The target is a DUF4144 family protein from an unclassified Pseudoalteromonas.

Target sequence: MAKKPYPRLLVLDQSIEFIDSEETFNDSLHGLDEATKRDTFYILEDGQCFDLAGNKVTTLGMAELTALVQQQLIAEGQCCVSKLQLQDVSQAFSLLSEWA

Starting antibody Fv, numbered sequentially along each chain, with its residues always marked VH or VL: VH: EVQLVESGAEVKKPGASVKVSCKASGYTYRVDIIHWVRQAPGQRLEWMGWIIVNIGDTKYSQKFQDRVTITRDTSASTAYMELSSLRSEDTAIYYCARNGSARTPSGKRPRGVMFAYWGQGTLVTVSS VL: QSALTQPASVSGSPGQSITISCTGTSSNIGYSNYVSWFQQHPGKAPKLMLYDVSKRPSGVSSRFSGSKSGNTASLTISGLQAEDEADYYCSSDTGDGLMVFGGGTKLTVL

The predicted pose of the binder on its target:
């Protein structure tokens, strides 16, 4: 089976965002400079990571993914996640989606 | 319209267990957290624990951690609190409370709001 | 186990302002910006009046305001009205993900 291109998690400037469509993905990347684009990558549901050119890059460890998710949710005013430890990538998708 | 509807009043004997349900409706926030808080007659509010409905993760008050279990059924949009080894001191109203969200000045992403919505409360009476 | 300390009761006359204190420790009030305040009328569930120390949910009167200094949070109600007579509770999180409530304050409007 071909891999689903969405949903994905976009990692941009130390933030992480749930993206459910190509339109939303392109909107999130609009106006970025080249240095920022080089450091930007996305994560598929199976945990594989890709740069914006579509090249496979090193996958994140759970500690790094947990830190990104915690930081995002704390910035959104959610207090109860400071001791969260993600067990897998699917939990990141669940916590960052608008509706599961 | 966010609503939390709890199960009906219970009368229990010492040593029994009780399981209270909290059916939630409506959108709140993408990290869906439900708390359980009890209030004995004439007494203060006591926090018992929370569950992150999205992933099933829980946290319990040290006072209750040996006797309380919080679970959820995402298909039914329902959280449960089970308290075991009941004593007369457990006679109380048991509330569920749900985090919500509010718009930010930037307008782009809503902000979490702790304890935004409350159920009507479930009276549990423990008598011998 | 630990409760935040509130006065047992406060009173005021219609039109006056009153302040209810909520004192904790550096591990809760002093640590956290997630301080909430609740109003509870007899026989009813608590209602959220303030969150994040000082923010009002939609539909809550601007007569309700909040602040925090050190380990003490404060709820101020200006222009007291008879309907403000109720029990008031504060809450805070801790760094361990636990929540704690204050002992409650009965507000009487005379």
């Amino acid at each position: 089976m071909a891999k689903k291109p969405y949903p994905r998690l976009l990692v941009l400037d130390q933030s992480i965002e749930f993206i459910d469509s190509e339109e939303t993905f392109n909107d999130s990347l609009h106006g970025l400079d080249e240095a920022t684009k080089r450091d930007t990558f996305y994560i598929l549901e199976d945990g594989q990571c890709f740069d914006l050119a579509g090249n496979k890059v090193t996958t994140l460890g759970m500690a790094e993914l947990t830190a990104l998710v915690q930081q995002q949710l704390i910035a959104e005013g959610q207090c109860c996640v400071s001791k969260l430890q993600l067990q897998d990538v699917s939990q990141a998708f669940s916590l960052l989606s608008e509706w599961a | 319209e966010v609503q939390l509807v709890e199960s009906g009043a219970e009368v229990k004997k010492p040593g029994a267990s009780v399981k209270v349900s909290c059916k939630a409706s409506g959108y709140t926030y993408r990290v869906d957290i439900i708390h359980w808080v009890r209030q004995a007659p004439g007494q203060r509010l006591e926090w018992m624990g929370w569950i992150i409905v999205n992933i099933g993760d829980t946290k319990y008050s040290q006072k209750f951690q040996d006797r309380v279990t919080i679970t959820r059924d995402t298909s039914a949009s329902t959280a449960y609190m089970e308290l075991s080894s009941l004593r007369s001191e457990d006679t109380a109203i048991y509330y569920c409370a749900r985090n919500g969200s509010a718009r930010t000045p930037s307008g782009k992403r809503p902000r979490g709001v702790m304890f935004a919505y409350w159920g009507q409360g479930t009276l549990v009476t423990v008598s011998s | 186990q630990s409760a935040l300390t509130q006065p047992a009761s406060v009173s005021g006359s219609p039109g006056q302002s009153i302040t209810i204190s909520c004192t904790g420790t550096s591990s809760n009030i002093g640590y956290s910006n997630y301080v909430s305040w609740f109003q509870q009328h007899p026989g009813k569930a608590p209602k959220l009046m303030l969150y994040d120390v000082s923010k009002r949910p939609s539909g809550v009167s601007s007569r309700f305001s909040g602040s925090k200094s050190g380990n003490t949070a404060s709820l101020t109600i200006s222009g007291l009205q008879a309907e403000d007579e109720a029990d008031y509770y504060c809450s805070s999180d801790t760094g361990d993900g636990l929540m704690v409530f204050g002992g409650g304050t009965k507000l009487t409007v005379l």

All structures and binding outcomes here are computer predictions, not measurements.

Is the VH p.Arg30Lys + VH p.Asn54Gly + VH p.Arg109Met variant predicted to strengthen or weaken binding? To weaken it greatly. In the starting design, our baseline, both arginines form salt bridges with the target's Glu76, and VH Asn54 in CDR-H2 hydrogen-bonds to Ser94. The variant has no reliable placement on the target, so we cannot tell which edit does the damage.

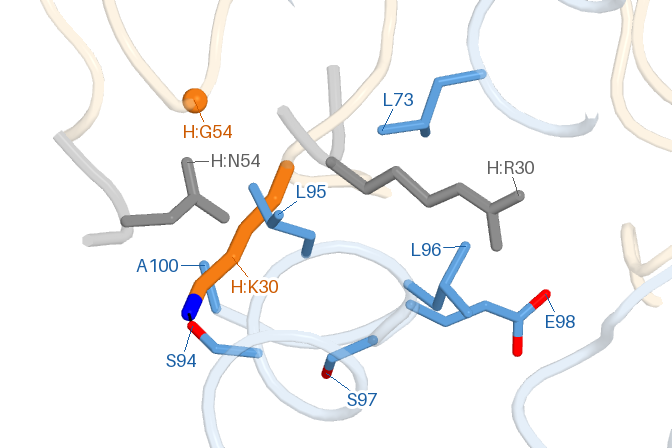
VH p.Arg30Lys and VH p.Asn54Gly near Ser94 through Glu98, with old side chains gray, new ones orange and target residues blue. Only one of the repeated predictions is pictured each time, with dashes for its possible hydrogen bonds; some don't hold up in repeat predictions, and the text doesn't count them.

Does VH p.Asn54Tyr + VH p.Gly112Asn + VL p.Asp96Gln compromise binding? Yes, predicted binding falls sharply, again without a trustworthy model of the complex. In the baseline, VH Asn54 sits against Ser94 and Leu95, VH Gly112 in CDR-H3 pairs backbone to backbone with Glu76, and VL Asp96 only grazes Lys83. Larger side chains may crowd the first two sites, though neither is tested alone.

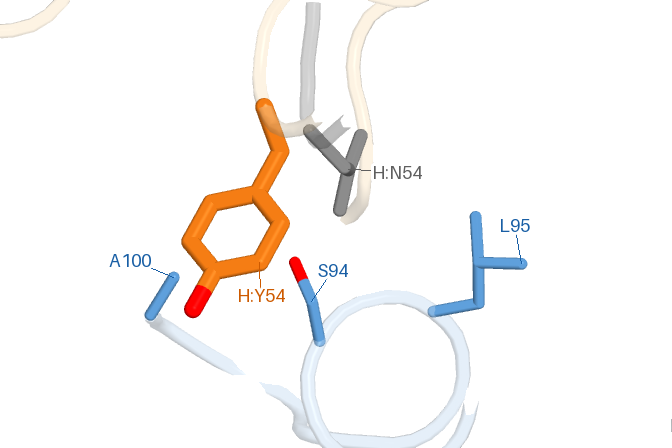
VH p.Asn54Tyr, overlaid on the baseline pose, near Ser94 and Leu95.

Does VH p.Tyr29Glu + VL p.Tyr34Phe retain, exceed or fall short of the baseline's binding? It is predicted to retain it. VH position 29 in CDR-H1 gives up its hydrogen bonds to Glu76 and just brushes Trp99. VL position 34 in CDR-L1, without its hydroxyl, extends its packing from Gly77 and Cys79 to Ile74 and Gln78. A loss and a gain may cancel, and the baseline stays.

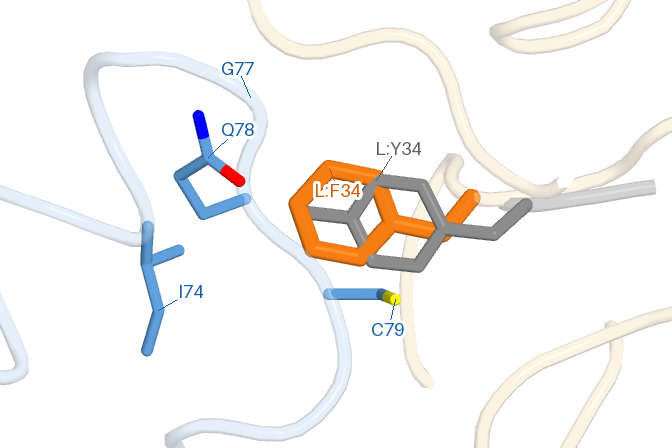
VL p.Tyr34Phe beside Ile74, Gly77, Gln78 and Cys79.

Could VH p.Tyr29Glu + VH p.Met114Gln give a tighter hold? No, the modelled hold stays similar, and neither edit is kept. The tyrosine's bonds to Glu76 disappear again. In CDR-H3, glutamine lies against Cys79 as methionine does, while its amide adds a hydrogen bond to the Gly77 backbone.

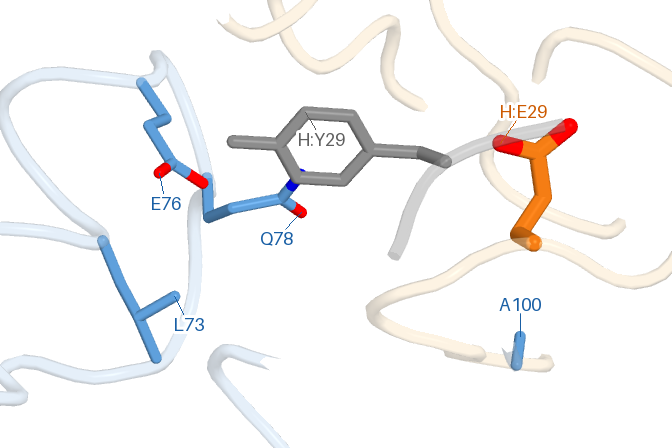
VH p.Tyr29Glu with Leu73, Glu76, Gln78 and Ala100.

Is VH p.Met114Gln + VL p.Tyr34Phe likely to hurt the interaction? No, it is predicted to help, and this becomes the baseline. The glutamine bonds to the Gly77 backbone and the phenylalanine covers Ile74 and Gly77 through Cys79, so one target loop gets both a polar partner and a nonpolar surface. Either the two edits need each other, or VH p.Tyr29Glu masks their benefit in the preceding variants.

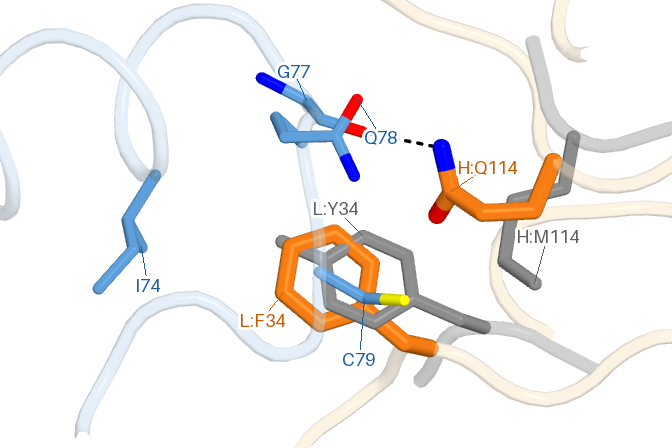
VL p.Tyr34Phe and VH p.Met114Gln around Ile74 and Gly77 through Cys79.

Does VH p.Ile55Trp gain or lose affinity relative to the baseline? It loses a great deal of predicted affinity. This CDR-H2 isoleucine rests on Gln91 and Leu95 in a target helix, and with tryptophan no dependable bound arrangement emerges. The edit stands alone, so the position clearly matters; the likely explanation is that the double ring is too bulky.

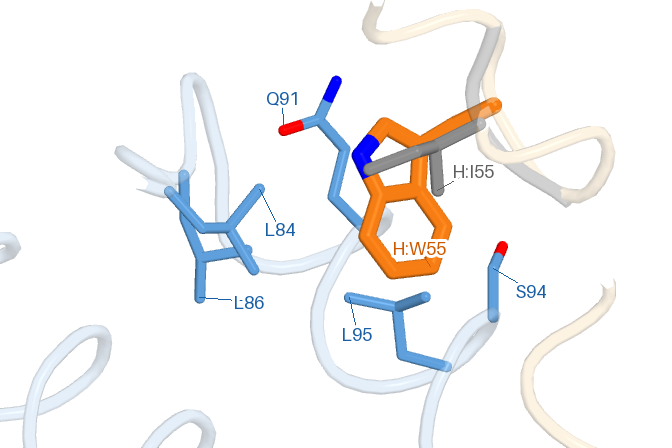
VH p.Ile55Trp, overlaid on the baseline pose, near Leu84, Gln91 and Leu95.

Would VH p.Arg30Ser + VH p.Ile55Gln + VL p.Met99Trp strengthen or weaken binding? The prediction is much weaker binding, with a shifted pose. Serine drops the Glu76 salt bridge and bonds to the Leu95 and Ser97 backbones. Glutamine leaves Gln91 and Leu95 for Leu84 and Gln85, while tryptophan keeps methionine's contacts with Cys79 and Cys80. Losing the isoleucine's nonpolar fit is a plausible cause, but the three edits cannot be separated.

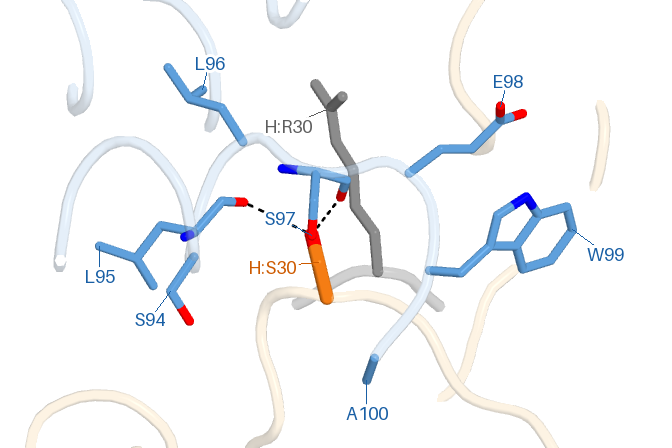
VH p.Arg30Ser beside the target stretch from Ser94 to Ala100.

Is binding compromised by VH p.Val31Ser + VH p.Gln114Asn? Yes, it is predicted to weaken. The CDR-H1 valine nestles among Leu73, Gln78 and Leu95, whereas serine makes only glancing contact, and nearby VH Tyr29 loses its bonds to Glu76. Asparagine still bonds to Gly77 and adds a bond to the Cys79 backbone, so suspicion falls mainly on the lost valine packing.

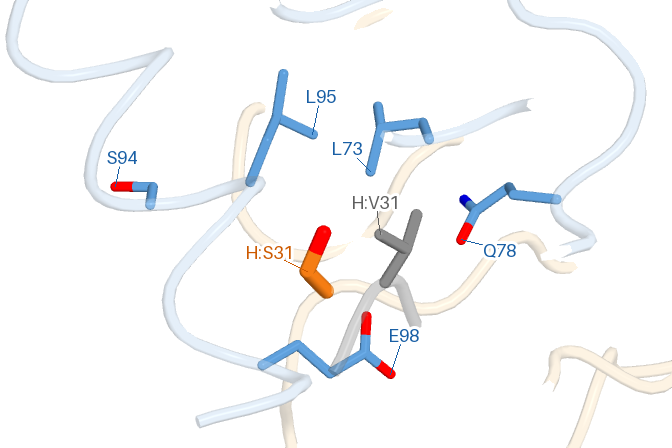
VH p.Val31Ser near Leu73, Gln78 and Leu95.

Does VL p.Gly95Arg match, exceed or fall short of the baseline? It matches it in predicted binding and is not adopted. This CDR-L3 position hydrogen-bonds to Ser82 through its backbone, which arginine does just as glycine does. The long side chain finds no partner.

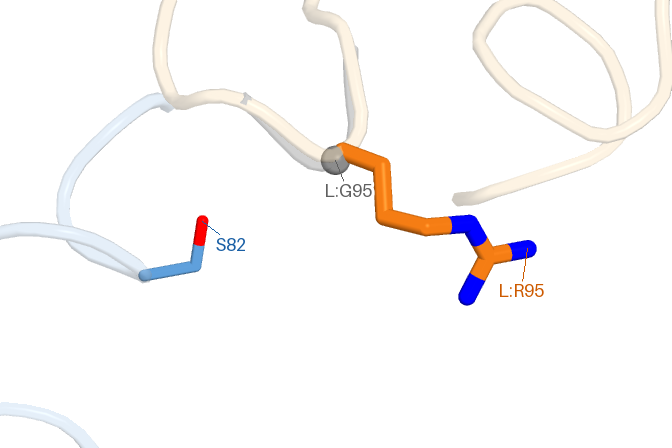
VL p.Gly95Arg next to Ser82.

Could VL p.Gly97Ser tighten the grip on the target? No, the computed grip is about the same, so glycine stays. It only skims Cys80, Ser82 and Lys83, while serine hydrogen-bonds to all three. The contacts do not explain the flat result, although new hydrogen bonds often merely replace bonds to water.

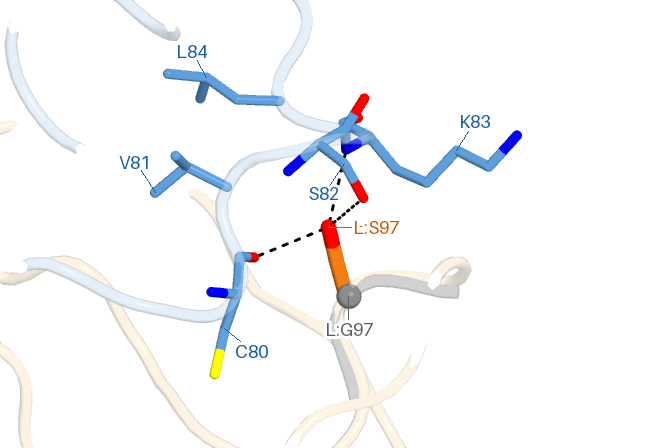
VL p.Gly97Ser along Cys80 through Leu84.

Should we expect VH p.Arg109Trp to hurt the interaction? No, the predicted interaction hardly changes, and the baseline stands. This CDR-H3 arginine gives up a salt bridge with Glu17, and tryptophan leans on Glu76 instead. Neighbouring VH Lys108 takes over the bridge, which may be why the charge can be spared.

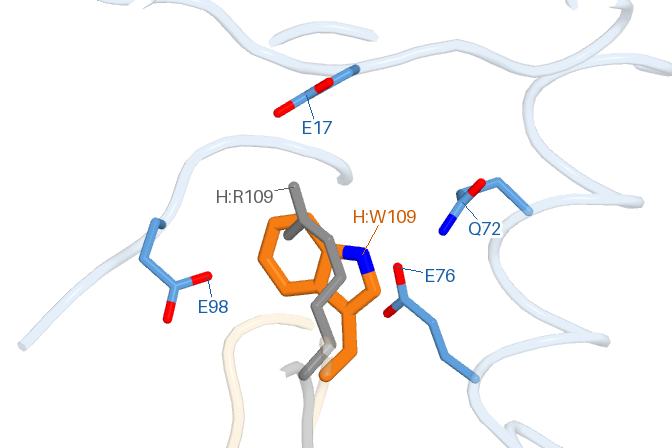
VH p.Arg109Trp with Glu17, Gln72, Glu76 and Glu98.

Is affinity gained or lost with VH p.Tyr27Asp? Neither; predicted affinity is conserved, and the edit is set aside. In the current baseline this CDR-H1 tyrosine only grazes the terminal Ala100, and aspartate makes no lasting contact. There seems to be little here to lose.

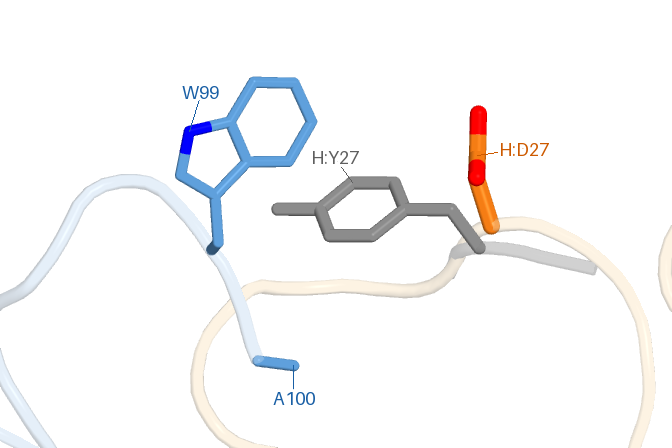
VH p.Tyr27Asp near Trp99 and Ala100.

Is VH p.Val31Leu + VH p.Arg111Ser + VL p.Leu98Thr predicted to bind more strongly or more weakly? More weakly. Leucine keeps Leu73 and Gln78 but misses Leu95. In CDR-H3, serine loses the arginine's hydrogen bond to the Ala75 backbone and its packing on Gly77, while threonine gives up only a faint touch on Cys80. The first two losses look more important, though their shares are unknown.

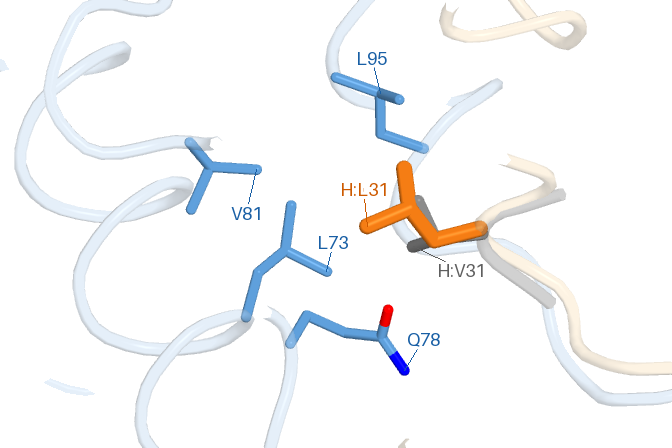
VH p.Val31Leu among Leu73, Gln78, Val81 and Leu95.

Does binding suffer with VH p.Gln114Pro + VL p.Gly97Asn? Yes, modelled binding declines. Proline still touches Cys79 but cannot donate a hydrogen bond to Gly77, and VH Arg111 also lets go of Ala75. Asparagine adds packing on Cys80 and Lys83 and a bond to Ser82. Since similar contacts from serine are neutral there, a proline that disturbs CDR-H3 is the likelier cause.

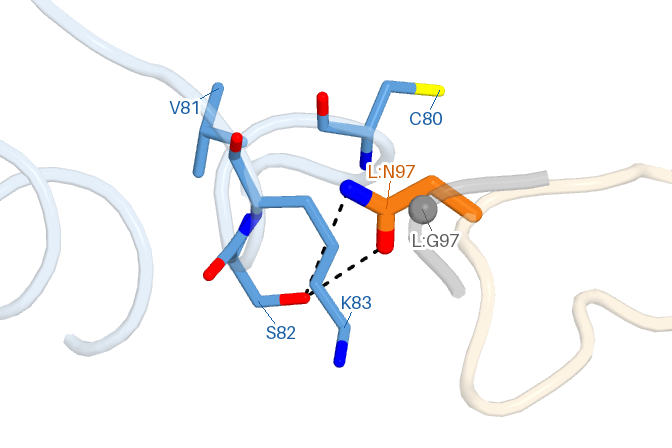
VL p.Gly97Asn along Cys80 through Lys83.

Does VH p.Arg30Gly + VH p.Ile34Val + VL p.Gly95Ser equal, exceed or trail the baseline? It is predicted to exceed it, and all three edits carry forward. Glycine surrenders the Glu76 salt bridge and the hold on Leu96, and only brushes Glu98; VH Arg109 now bonds to the Leu96 backbone instead. VH Tyr29 also loses its bonds to Glu76. VH position 34 has no stable target contact with either residue, and VL Ser95 keeps the backbone bond to Ser82. These contacts do not explain the gain or identify its source, but VH Arg30 is evidently dispensable.

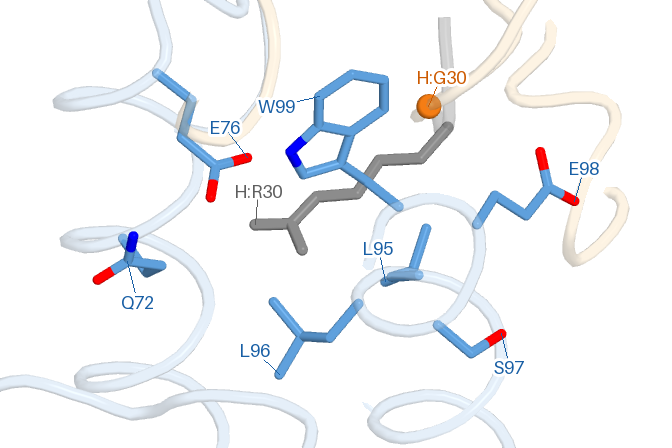
VH p.Arg30Gly near Glu76 and Leu95 through Trp99.

Might VH p.Gly30Asp + VH p.Gly112Asp hold the target more tightly? No, the predicted hold is far looser, and the binder adopts a different pose. VH Asp30 has no steady partner, and VH position 112 abandons Glu76 for Lys56 and Val57. Both edits put negative charge where the baseline faces a glutamate, Glu98 or Glu76, so repulsion is plausible, as is the loss of glycine's flexibility.

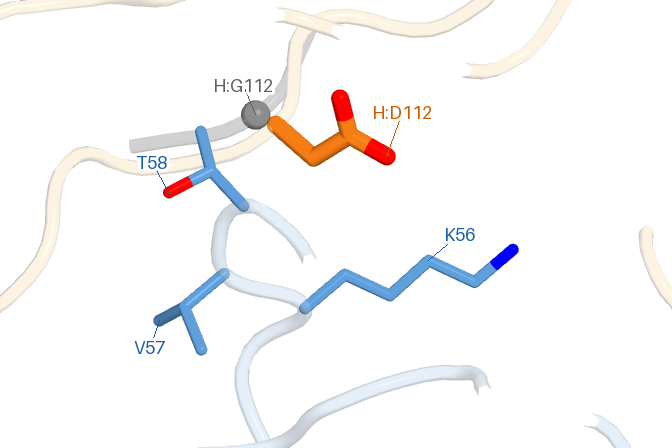
VH p.Gly112Asp near Lys56, Val57 and Thr58, with the baseline binder overlaid on the new pose.

Is VL p.Ser95Arg likely to harm the interaction? No, it is predicted to stay about the same, and serine remains. The backbone bond to Ser82 persists. Glycine, serine and arginine all make it, which suggests the side chain matters little.

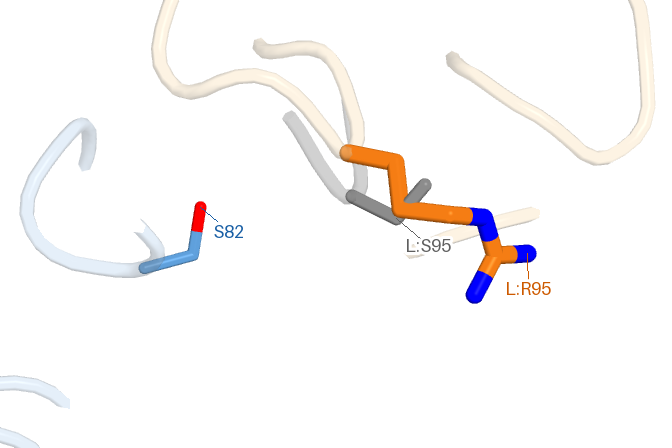
VL p.Ser95Arg next to Ser82.

Does VH p.Asp57Trp gain or lose affinity against the baseline? It gains predicted affinity and is kept. The CDR-H2 aspartate scarcely reaches Leu84, whereas tryptophan packs against both Leu84 and Lys83. A broad ring probably suits the leucine and the lysine's hydrocarbon stem better than a small charged group does. VH Arg109 also gains a bond to the Ser97 backbone, while VL Ser95 loses its bond to Ser82. Unlike VH position 55, this site appears to have room for bulk.

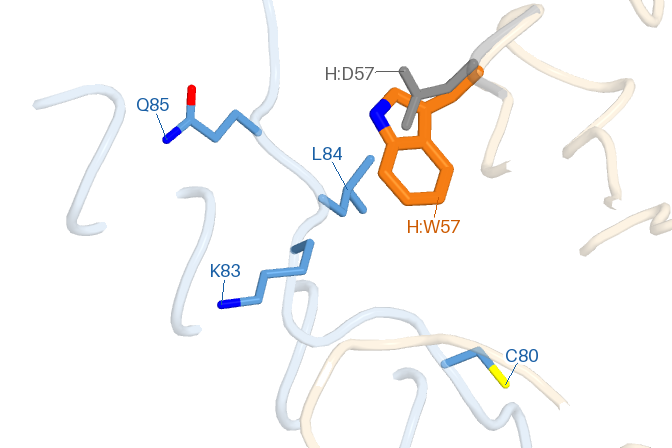
VH p.Asp57Trp beside Cys80, Lys83, Leu84 and Gln85.

This variant is the best overall, with a confidently modelled interface and far stronger predicted binding than the start. It carries VH p.Arg30Gly + VH p.Ile34Val + VH p.Asp57Trp + VH p.Met114Gln + VL p.Tyr34Phe + VL p.Gly95Ser.

Final sequence: VH: EVQLVESGAEVKKPGASVKVSCKASGYTYGVDIVHWVRQAPGQRLEWMGWIIVNIGWTKYSQKFQDRVTITRDTSASTAYMELSSLRSEDTAIYYCARNGSARTPSGKRPRGVQFAYWGQGTLVTVSS VL: QSALTQPASVSGSPGQSITISCTGTSSNIGYSNFVSWFQQHPGKAPKLMLYDVSKRPSGVSSRFSGSKSGNTASLTISGLQAEDEADYYCSSDTSDGLMVFGGGTKLTVL

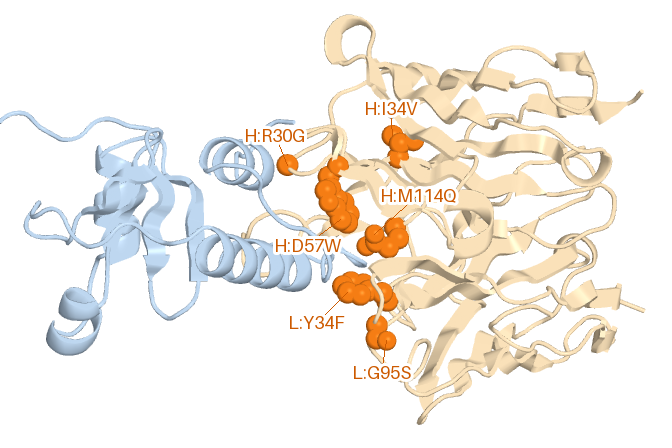
The whole final complex, with the target pale blue, the binder pale orange and side chains that differ from the start as orange spheres.

So what does this target want from a binder? Along Ile74 through Cys80, the predictions favor backbone hydrogen bonds surrounded by nonpolar packing. VH Arg111, VH Gly112 and VH Gln114 bond to the backbones of Ala75, Glu76 and Gly77, while VL Phe34, VL Met99 and VH Trp50 cover the stretch through the two cysteines. Around Leu95, they favor modest aliphatic side chains, VH Val31 and VH Ile55, with VH Asn54 bonding to Ser94. Over Lys83 and Leu84, they favor a large aromatic at VH position 57. Glycine suits the best design at VH position 30, where its backbone pairs with Glu98, and VH Arg109 supplies the salt bridge to Glu76.

The predictions argue most directly against tryptophan at VH position 55. With less certainty, because the edits come in groups, they discourage replacing VH Val31, VH Asn54, VH Arg111 or VH Gly112, putting proline at VH position 114, and facing the target's glutamates with aspartates at VH positions 30 and 112. The changes tried alone at VH position 27 and VL positions 95 and 97 make little difference to predicted binding, even when they add hydrogen bonds.